# A helical minibinder against a clostridial 5-formyltetrahydrofolate cyclo-ligase

The target is 5-formyltetrahydrofolate cyclo-ligase from Clostridia, possibly just one domain of it: MKKEIRRKILQARLALSNEEVEKKSKIVCEKILGLPDIAKARTVMAYLPFRKEVSMVSLFGAFWAEGKRVIIPVCDACRTALIPSELKSIEEDLQPGTWGILEPKPEKLRPVGPGGIDFVIVPGVAFDLSCNRLGYGVGYYDRFLPQLKENTPKIAVAFELQMVEALIPDQYDIPMDAVFTEEKEYYRQR

The starting binder has 65 residues: QKLSEEDKEERRKEFAKLFFSFEQKLQKLQKKAEKNGGDDKKLQEEIEELENEFFDLMFDFFDDQ

The two are predicted to dock like this:
Amino acid sequence: MKKEIRRKILQARLALSNEEVEKKSKIVCEKILGLPDIAKARTVMAYLPFRKEVSMVSLFGAFWAEGKRVIIPVCDACRTALIPSELKSIEEDLQPGTWGILEPKPEKLRPVGPGGIDFVIVPGVAFDLSCNRLGYGVGYYDRFLPQLKENTPKIAVAFELQMVEALIPDQYDIPMDAVFTEEKEYYRQR
Amino acid sequence: QKLSEEDKEERRKEFAKLFFSFEQKLQKLQKKAEKNGGDDKKLQEEIEELENEFFDLMFDFFDDQ
């Protein structure tokens, strides 16, 4: 069942020390920086890490230095959808949020259209060898990703412990183009 | 049996009430931790346990999704 996979994976991920999360995230960050599609991208959607997710935050400075825009997801007031918002500064734009996540200050929300995003870095709870994704269950990314242009790269990042042999995708689930972990790179087959 | 899109939306709204309740509990703990300078290890453990409880509830609630 999906809840058993989610519980097992998140328990294992939360058991990582902060040092392990940092080291493994750095490896994944280096893999992302090496992608030709990231080098060409001008507007990259990432995320702010939550409950020991892979952290891509160390890349934001490099992205800004190269003239790229960094987009992060923000939940709307009704908690039903993700709004992509441009992040221009960690120190000036972000404040501590309720769930221990940094979140944009209200006056620093800069909504952007999904069609302008040309590379998306996607989190999740679990991924399989065919790049299917299991999220937390609310469906935020499953409802957001279809709004992107069809050929926008959707690259998942995860720790290897989040990889499972197979998931059963639902009708509306969107597979990733690839999943990158600290140990391996998994590409969706045709 | 598959849920309709209306049924899924209703479940998300129902879940939002539970989410709000947990946010209020969490905010109280975080304010207490802030007053203690952020060093209270026991209080940080309480925050983590509340977060885990919320996610267990969420996973039960959305097991079919």

On the target, the site includes a basic N-terminal stretch carrying K2, K3, R6 and R7, and a set of loops that present F50 and R51, R79, T98 and W99, Y136 to V138, and D170 and Y172. The binder brings two helices to this surface. Helix 1 runs past the target's R79, T98 and W99, while helix 2 crosses its R51 and Y136 and ends in a short tail beside the basic stretch.

All structures and outcomes here are computed, and none is measured in an assay. Each mutant is made from the parent, the best design up to that point, and compared with it. Substitutions always refer to the binder.

## The target's basic N-terminal helix

Given E9R/F59S, the first mutant is expected to fall far short of the parent in binding. The binder's E9, on helix 1, has no lasting contact with the target, whereas its F59, on helix 2, lies against the target's K3, R6, R7, L10 and Y136. The mutant cannot be placed reliably, so there are no new contacts to read. I suspect the serine, which cannot cover those long aliphatic side chains as a ring does, though R9 also adds positive charge to a binder facing a basic site.

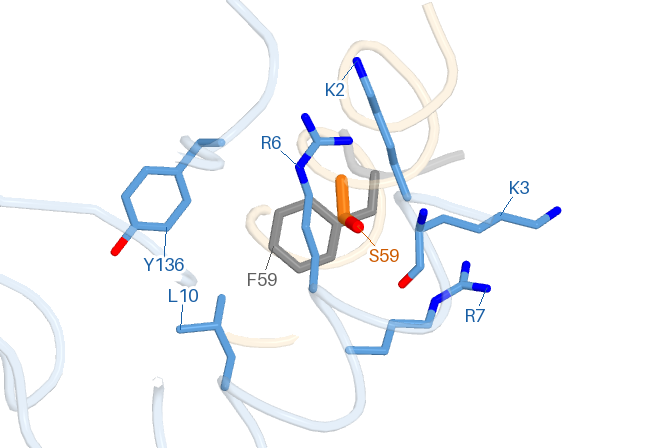
F59S laid onto the parent's pose near the target's K3, R6, R7, L10 and Y136, with the old side chain gray, the new one orange and target residues blue. Here and below, any dashes link polar atoms that lie close in one sampled model; the discussion ignores those that don't recur across predictions.

R12Q/D63W, compared with the parent, is predicted to reduce affinity sharply, and it leaves the binding mode uncertain. In the parent, the binder's R12 rests against the target's R143 despite their like charges. Its D63, in the tail, touches the target's K3 and hydrogen-bonds to that residue's backbone. Glutamine should ease the repulsion, but tryptophan has no oxygen to accept a backbone NH, and that loss may outweigh any relief.

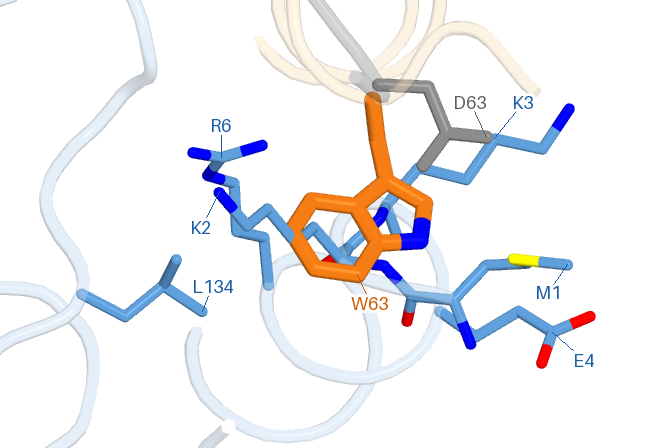
D63W laid onto the parent's pose, with the target's M1, K2, K3, E4 and R6.

D56N/D63I, in helix 2 and the tail, strongly disfavors binding in the prediction. The binder's D56 forms a salt bridge with the target's R7, which asparagine could at best replace with a neutral hydrogen bond. Isoleucine at 63 offers the target's backbone no polar side chain at all. No dependable complex emerges, plausibly because two negative charges are withdrawn from a very positive surface.

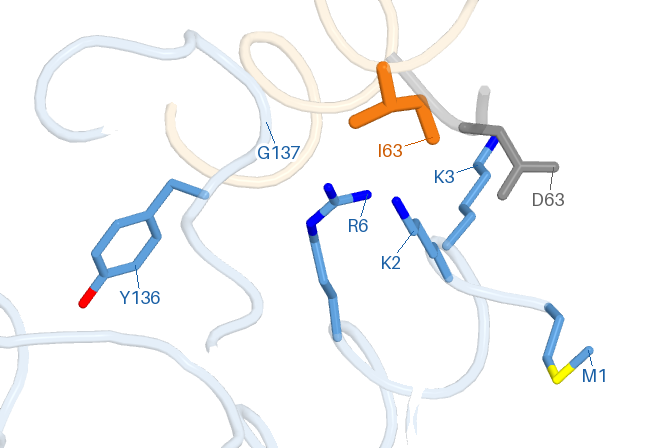
D63I with the target's M1, K2, K3, R6, Y136 and G137.

The way I see it, R12V/D56I is a large predicted loss for binding. Valine is too short to reproduce the arginine's contact with the target's R143, and isoleucine cannot pair with its R7. Again the binder finds no convincing position. Both replacements of the binder's D56 fit a need for an acid there, but each comes with a second substitution, and these β-branched residues may also suit the helices poorly.

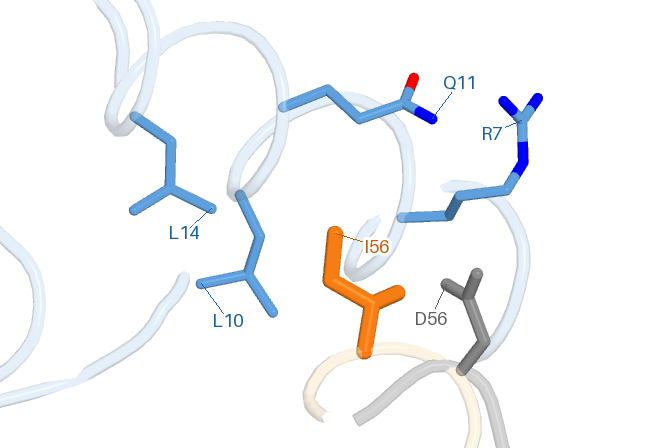
D56I with the target's R7, L10, Q11 and L14.

## Along helix 2, from the target's R51 to its glycine loop

Following E51W/F62L, the modelled complex is much less stable. The binder's E51 makes a salt bridge with the target's R51 and touches its W99. At the end of the same helix, the binder's F62 covers the target's G137 and V138 while its backbone hydrogen-bonds to R6. Tryptophan trades charge for bulk, and leucine trades a flat ring for a branched chain. With no trustworthy structure for the mutant, I cannot divide the blame.

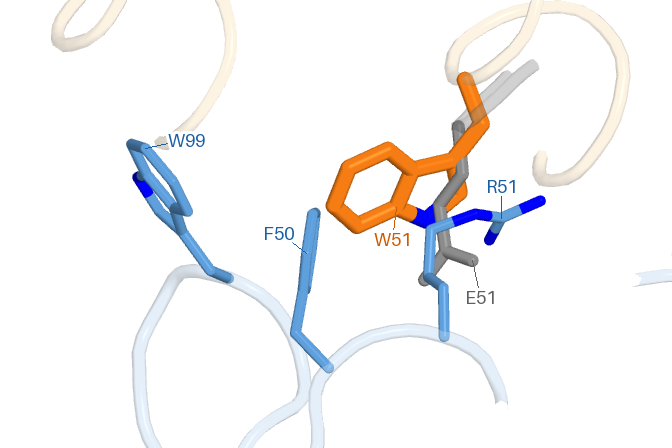
E51W with the target's F50, R51 and W99.

Given F62Q/Q65D, the mutant is expected to bind far less well than the parent, and its placement is unresolved. Glutamine puts a polar amide where the phenyl ring lies over the target's G137 and V138. The binder's terminal Q65 reaches the target's K2 and R6 through its own backbone, so an aspartate could in principle keep those bonds and suit the local charge. That makes the lost ring the likelier cause.

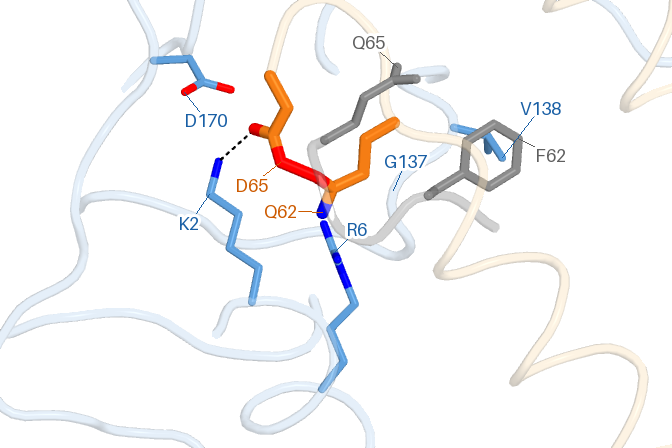
F62Q/Q65D with the target's K2, R6, G137, V138 and D170.

F62Y, compared with the parent, is predicted to reduce affinity severely. Here the substitution stands alone, and one added hydroxyl is enough to leave the model without a credible docking. My inference is that the binder's F62 fits closely against the target's G137 and V138, where a hydroxyl either lacks room or is buried without a partner. A snug, nonpolar seat shaped for phenylalanine would also fit the leucine and glutamine results.

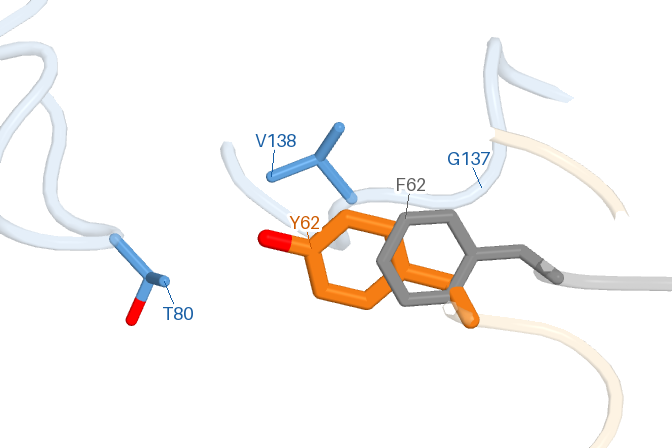
F62Y with the target's T80, G137 and V138.

E9Y/F59W heavily disfavors binding in the model. The binder's position 9 has no steady interaction to lose, so attention falls on 59, where the larger indole must fit among the target's K3, R6, R7, L10 and Y136. The prediction settles on no clear arrangement. Taken with the serine mutant, this suggests a space matched to phenylalanine, with the caveat that E9 changes in both.

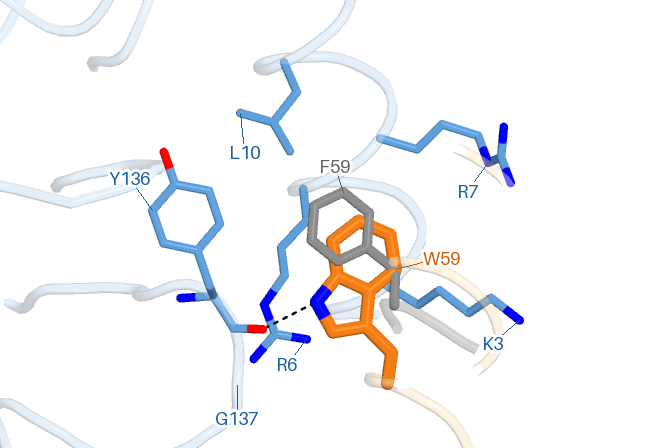
F59W with the target's K3, R6, R7, L10, Y136 and G137.

To my eye, N52H/Q65N is a predicted loss for binding, plain but smaller than the preceding ones. The binder's N52 hydrogen-bonds to the target's R51, and a bulkier histidine may not reproduce that geometry. Shortening its Q65 need not disturb the backbone bonds to the target's K2 and R6. The new contacts are too uncertain to confirm either reading.

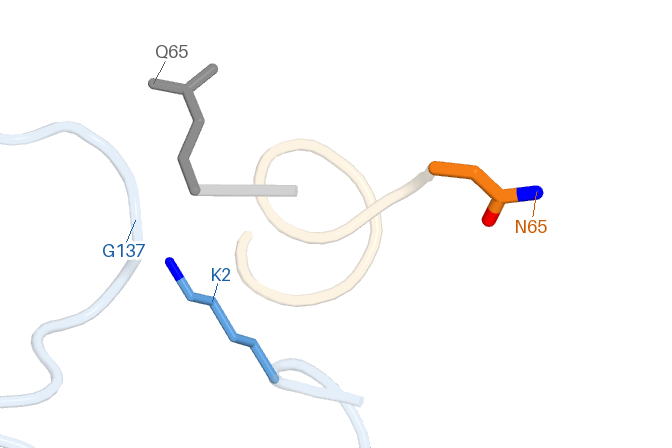
Q65N laid onto the parent's pose, with the target's K2 and G137.

## The target's D170–Y172 loop

Following K8R, the complex is predicted to be more stable. Near the start of helix 1, the binder's lysine only grazes the target's D170. Arginine forms a salt bridge with that aspartate and also lies against the target's Y172. The charge is unchanged, so the gain probably comes from the longer reach and the flat guanidinium group, which suits both a carboxylate and an aromatic ring. This mutant becomes the parent.

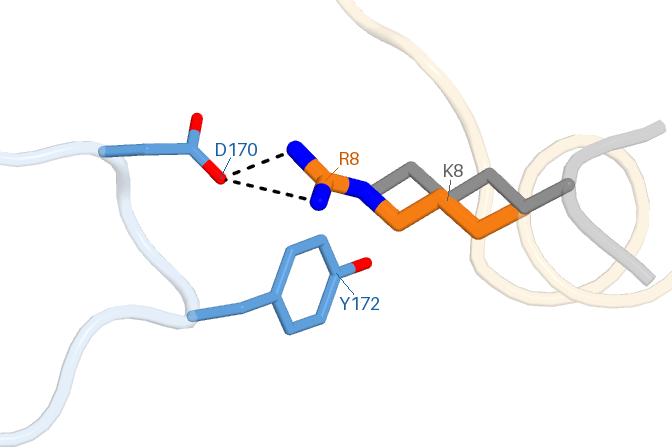
K8R with the target's D170 and Y172.

## The target's T98–W99 loop

Given Q30T/D63T, the mutant is expected to fall well below the new parent in binding, with no well-defined complex. The binder's Q30, late in helix 1, hydrogen-bonds to the backbone of the target's T98, and threonine may be too short to reach. In this parent, the binder's D63 bonds to the backbone of both K2 and K3 of the target. Tryptophan, isoleucine and threonine at 63 all accompany large losses, which points to the carboxylate, although none is tested alone.

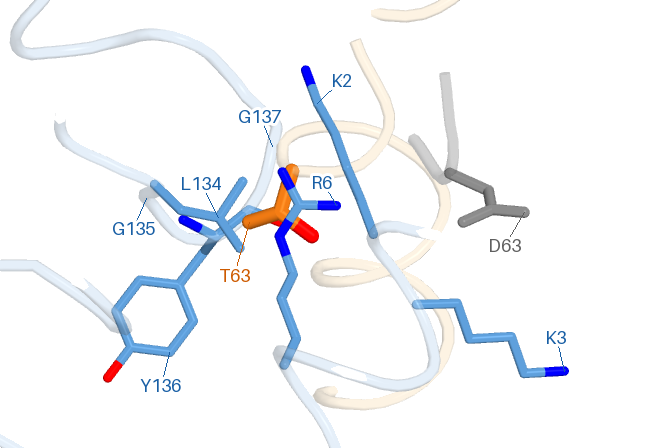
D63T laid onto the parent's pose, with the target's K2, K3, R6, Y136 and G137.

F19H/E51I, compared with the parent, is predicted to enhance affinity. Histidine keeps the phenylalanine's contacts with the target's R79 and W99, using a smaller, more polar ring. The binder's I51 gives up the glutamate's salt bridge and its contact with the target's W99, and leans on the target's R51 instead. The binder's E48 takes over the salt bridge, and its F55 now reaches the target's L10. Meanwhile its E23 loses contact with the target's T98, and its Q27 loses a hydrogen bond there.

Handing the charge pairing to a neighbor may let position 51 add nonpolar contact cheaply, but the gain belongs to the pair. Both substitutions are carried forward.

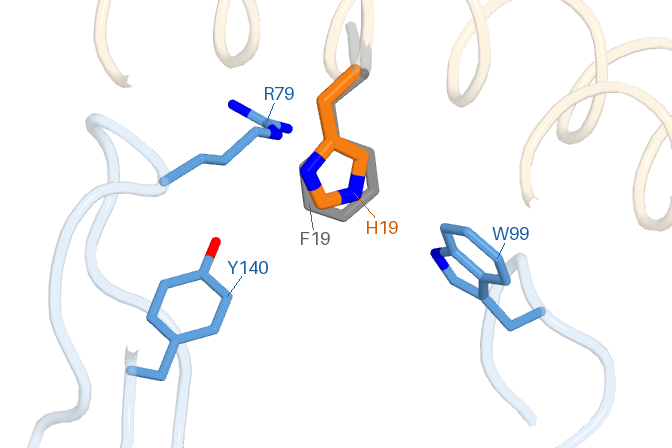
F19H with the target's R79, W99 and Y140.

F15W/Q30N, both on helix 1, favors binding in the prediction. The binder's F15 sits against the target's V138, which the tryptophan only brushes. Asparagine keeps the hydrogen bond to the target's T98 backbone, so a shorter amide suffices and length alone may not explain the threonine mutant. Elsewhere, the binder's E23 gains packing against the target's R79, Q27 against T98, and I51 against W99. The substituted residues' own contacts do not explain the improvement, which may reflect a small resettling of the helices. This mutant is the next parent.

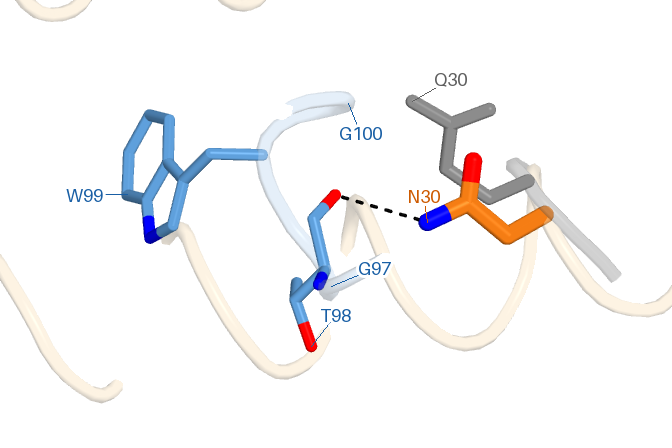
Q30N with the target's G97, T98, W99 and G100.

## The target's R79 and the F50–Y136 patch

As I read it, F20A/F55M is a non-event for predicted binding. On helix 2, methionine keeps the phenylalanine's contacts with the target's L10, F50, R51 and Y136, as a flexible hydrophobic chain plausibly can. On helix 1, alanine lets go of the target's R79, and so do the binder's H19 and E23, salt bridge included. New contacts may compensate: the binder's R12 meets the target's T80, W15 meets V138, and H19 meets A77. The parent is kept.

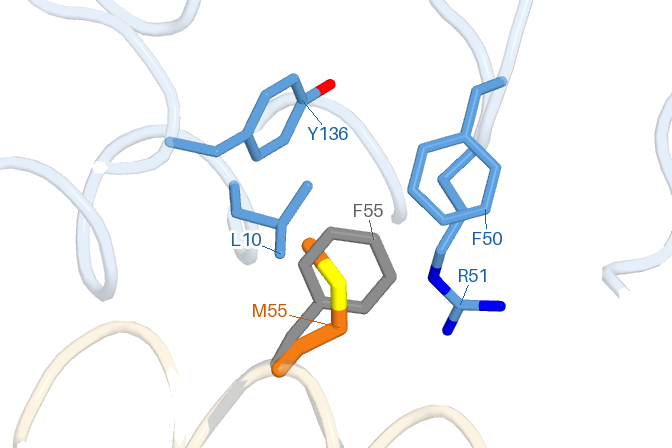
F55M, from the F20A/F55M mutant, with the target's L10, F50, R51 and Y136.

Following E23S/F55M, the modelled complex is about as stable as the parent's. Serine preserves the hydrogen bond to the target's W99 but gives up the glutamate's salt bridge with R79 and its packing against both residues. The binder's H19 and F20 also leave the target's R79, while its R12 and W15 again pick up T80 and V138. Methionine still covers the target's L10, F50 and Y136, though not R51. Together these two mutants suggest that the R79 contacts are exchangeable. Neither substitution is adopted.

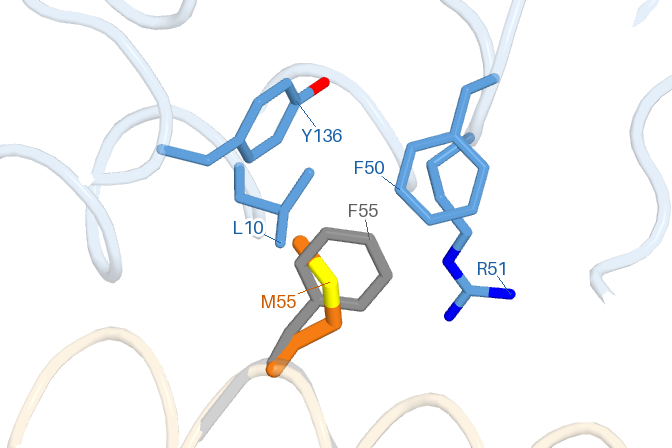
F55M, from the E23S/F55M mutant, with the target's L10, F50, R51 and Y136.

## The whole interface

The best design carries K8R/F15W/F19H/Q30N/E51I. It is predicted to bind far better than the starting design, and its interface is modelled with confidence.

Its sequence is: QKLSEEDREERRKEWAKLHFSFEQKLQKLNKKAEKNGGDDKKLQEEIEELINEFFDLMFDFFDDQ

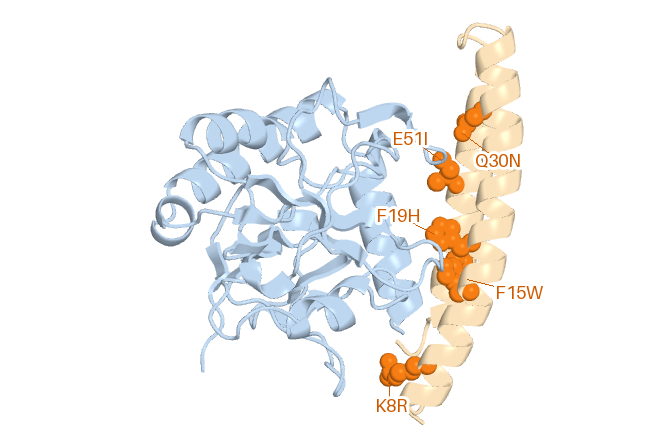
The final complex, with the target pale blue, the binder pale orange and the side chains that differ from the start as orange spheres.

The predictions favor a binder that meets the target's basic helix with acids and closely fitted rings. That means phenylalanine at binder positions 59 and 62, aspartate at 56 facing the target's R7, and aspartate at 63 facing the backbone of its K2 and K3. The binder's D60, never varied, adds salt bridges to the target's K3 and R7. Resizing the rings, making them polar or removing the acids is best avoided, though only F62Y shows such a penalty in isolation.

Around the target's W99, the models favor a nonpolar surface from the binder's F22, L26 and F54, also never varied, with an amide at 30 for the T98 backbone. Histidine at 19 and isoleucine at 51 do well together, with the binder's E48 and N52 tending to the target's R51. Position 55 takes phenylalanine or methionine, and positions 20 and 23 appear to tolerate small residues. At binder position 8, the predictions favor an arginine that engages both D170 and Y172 of the target.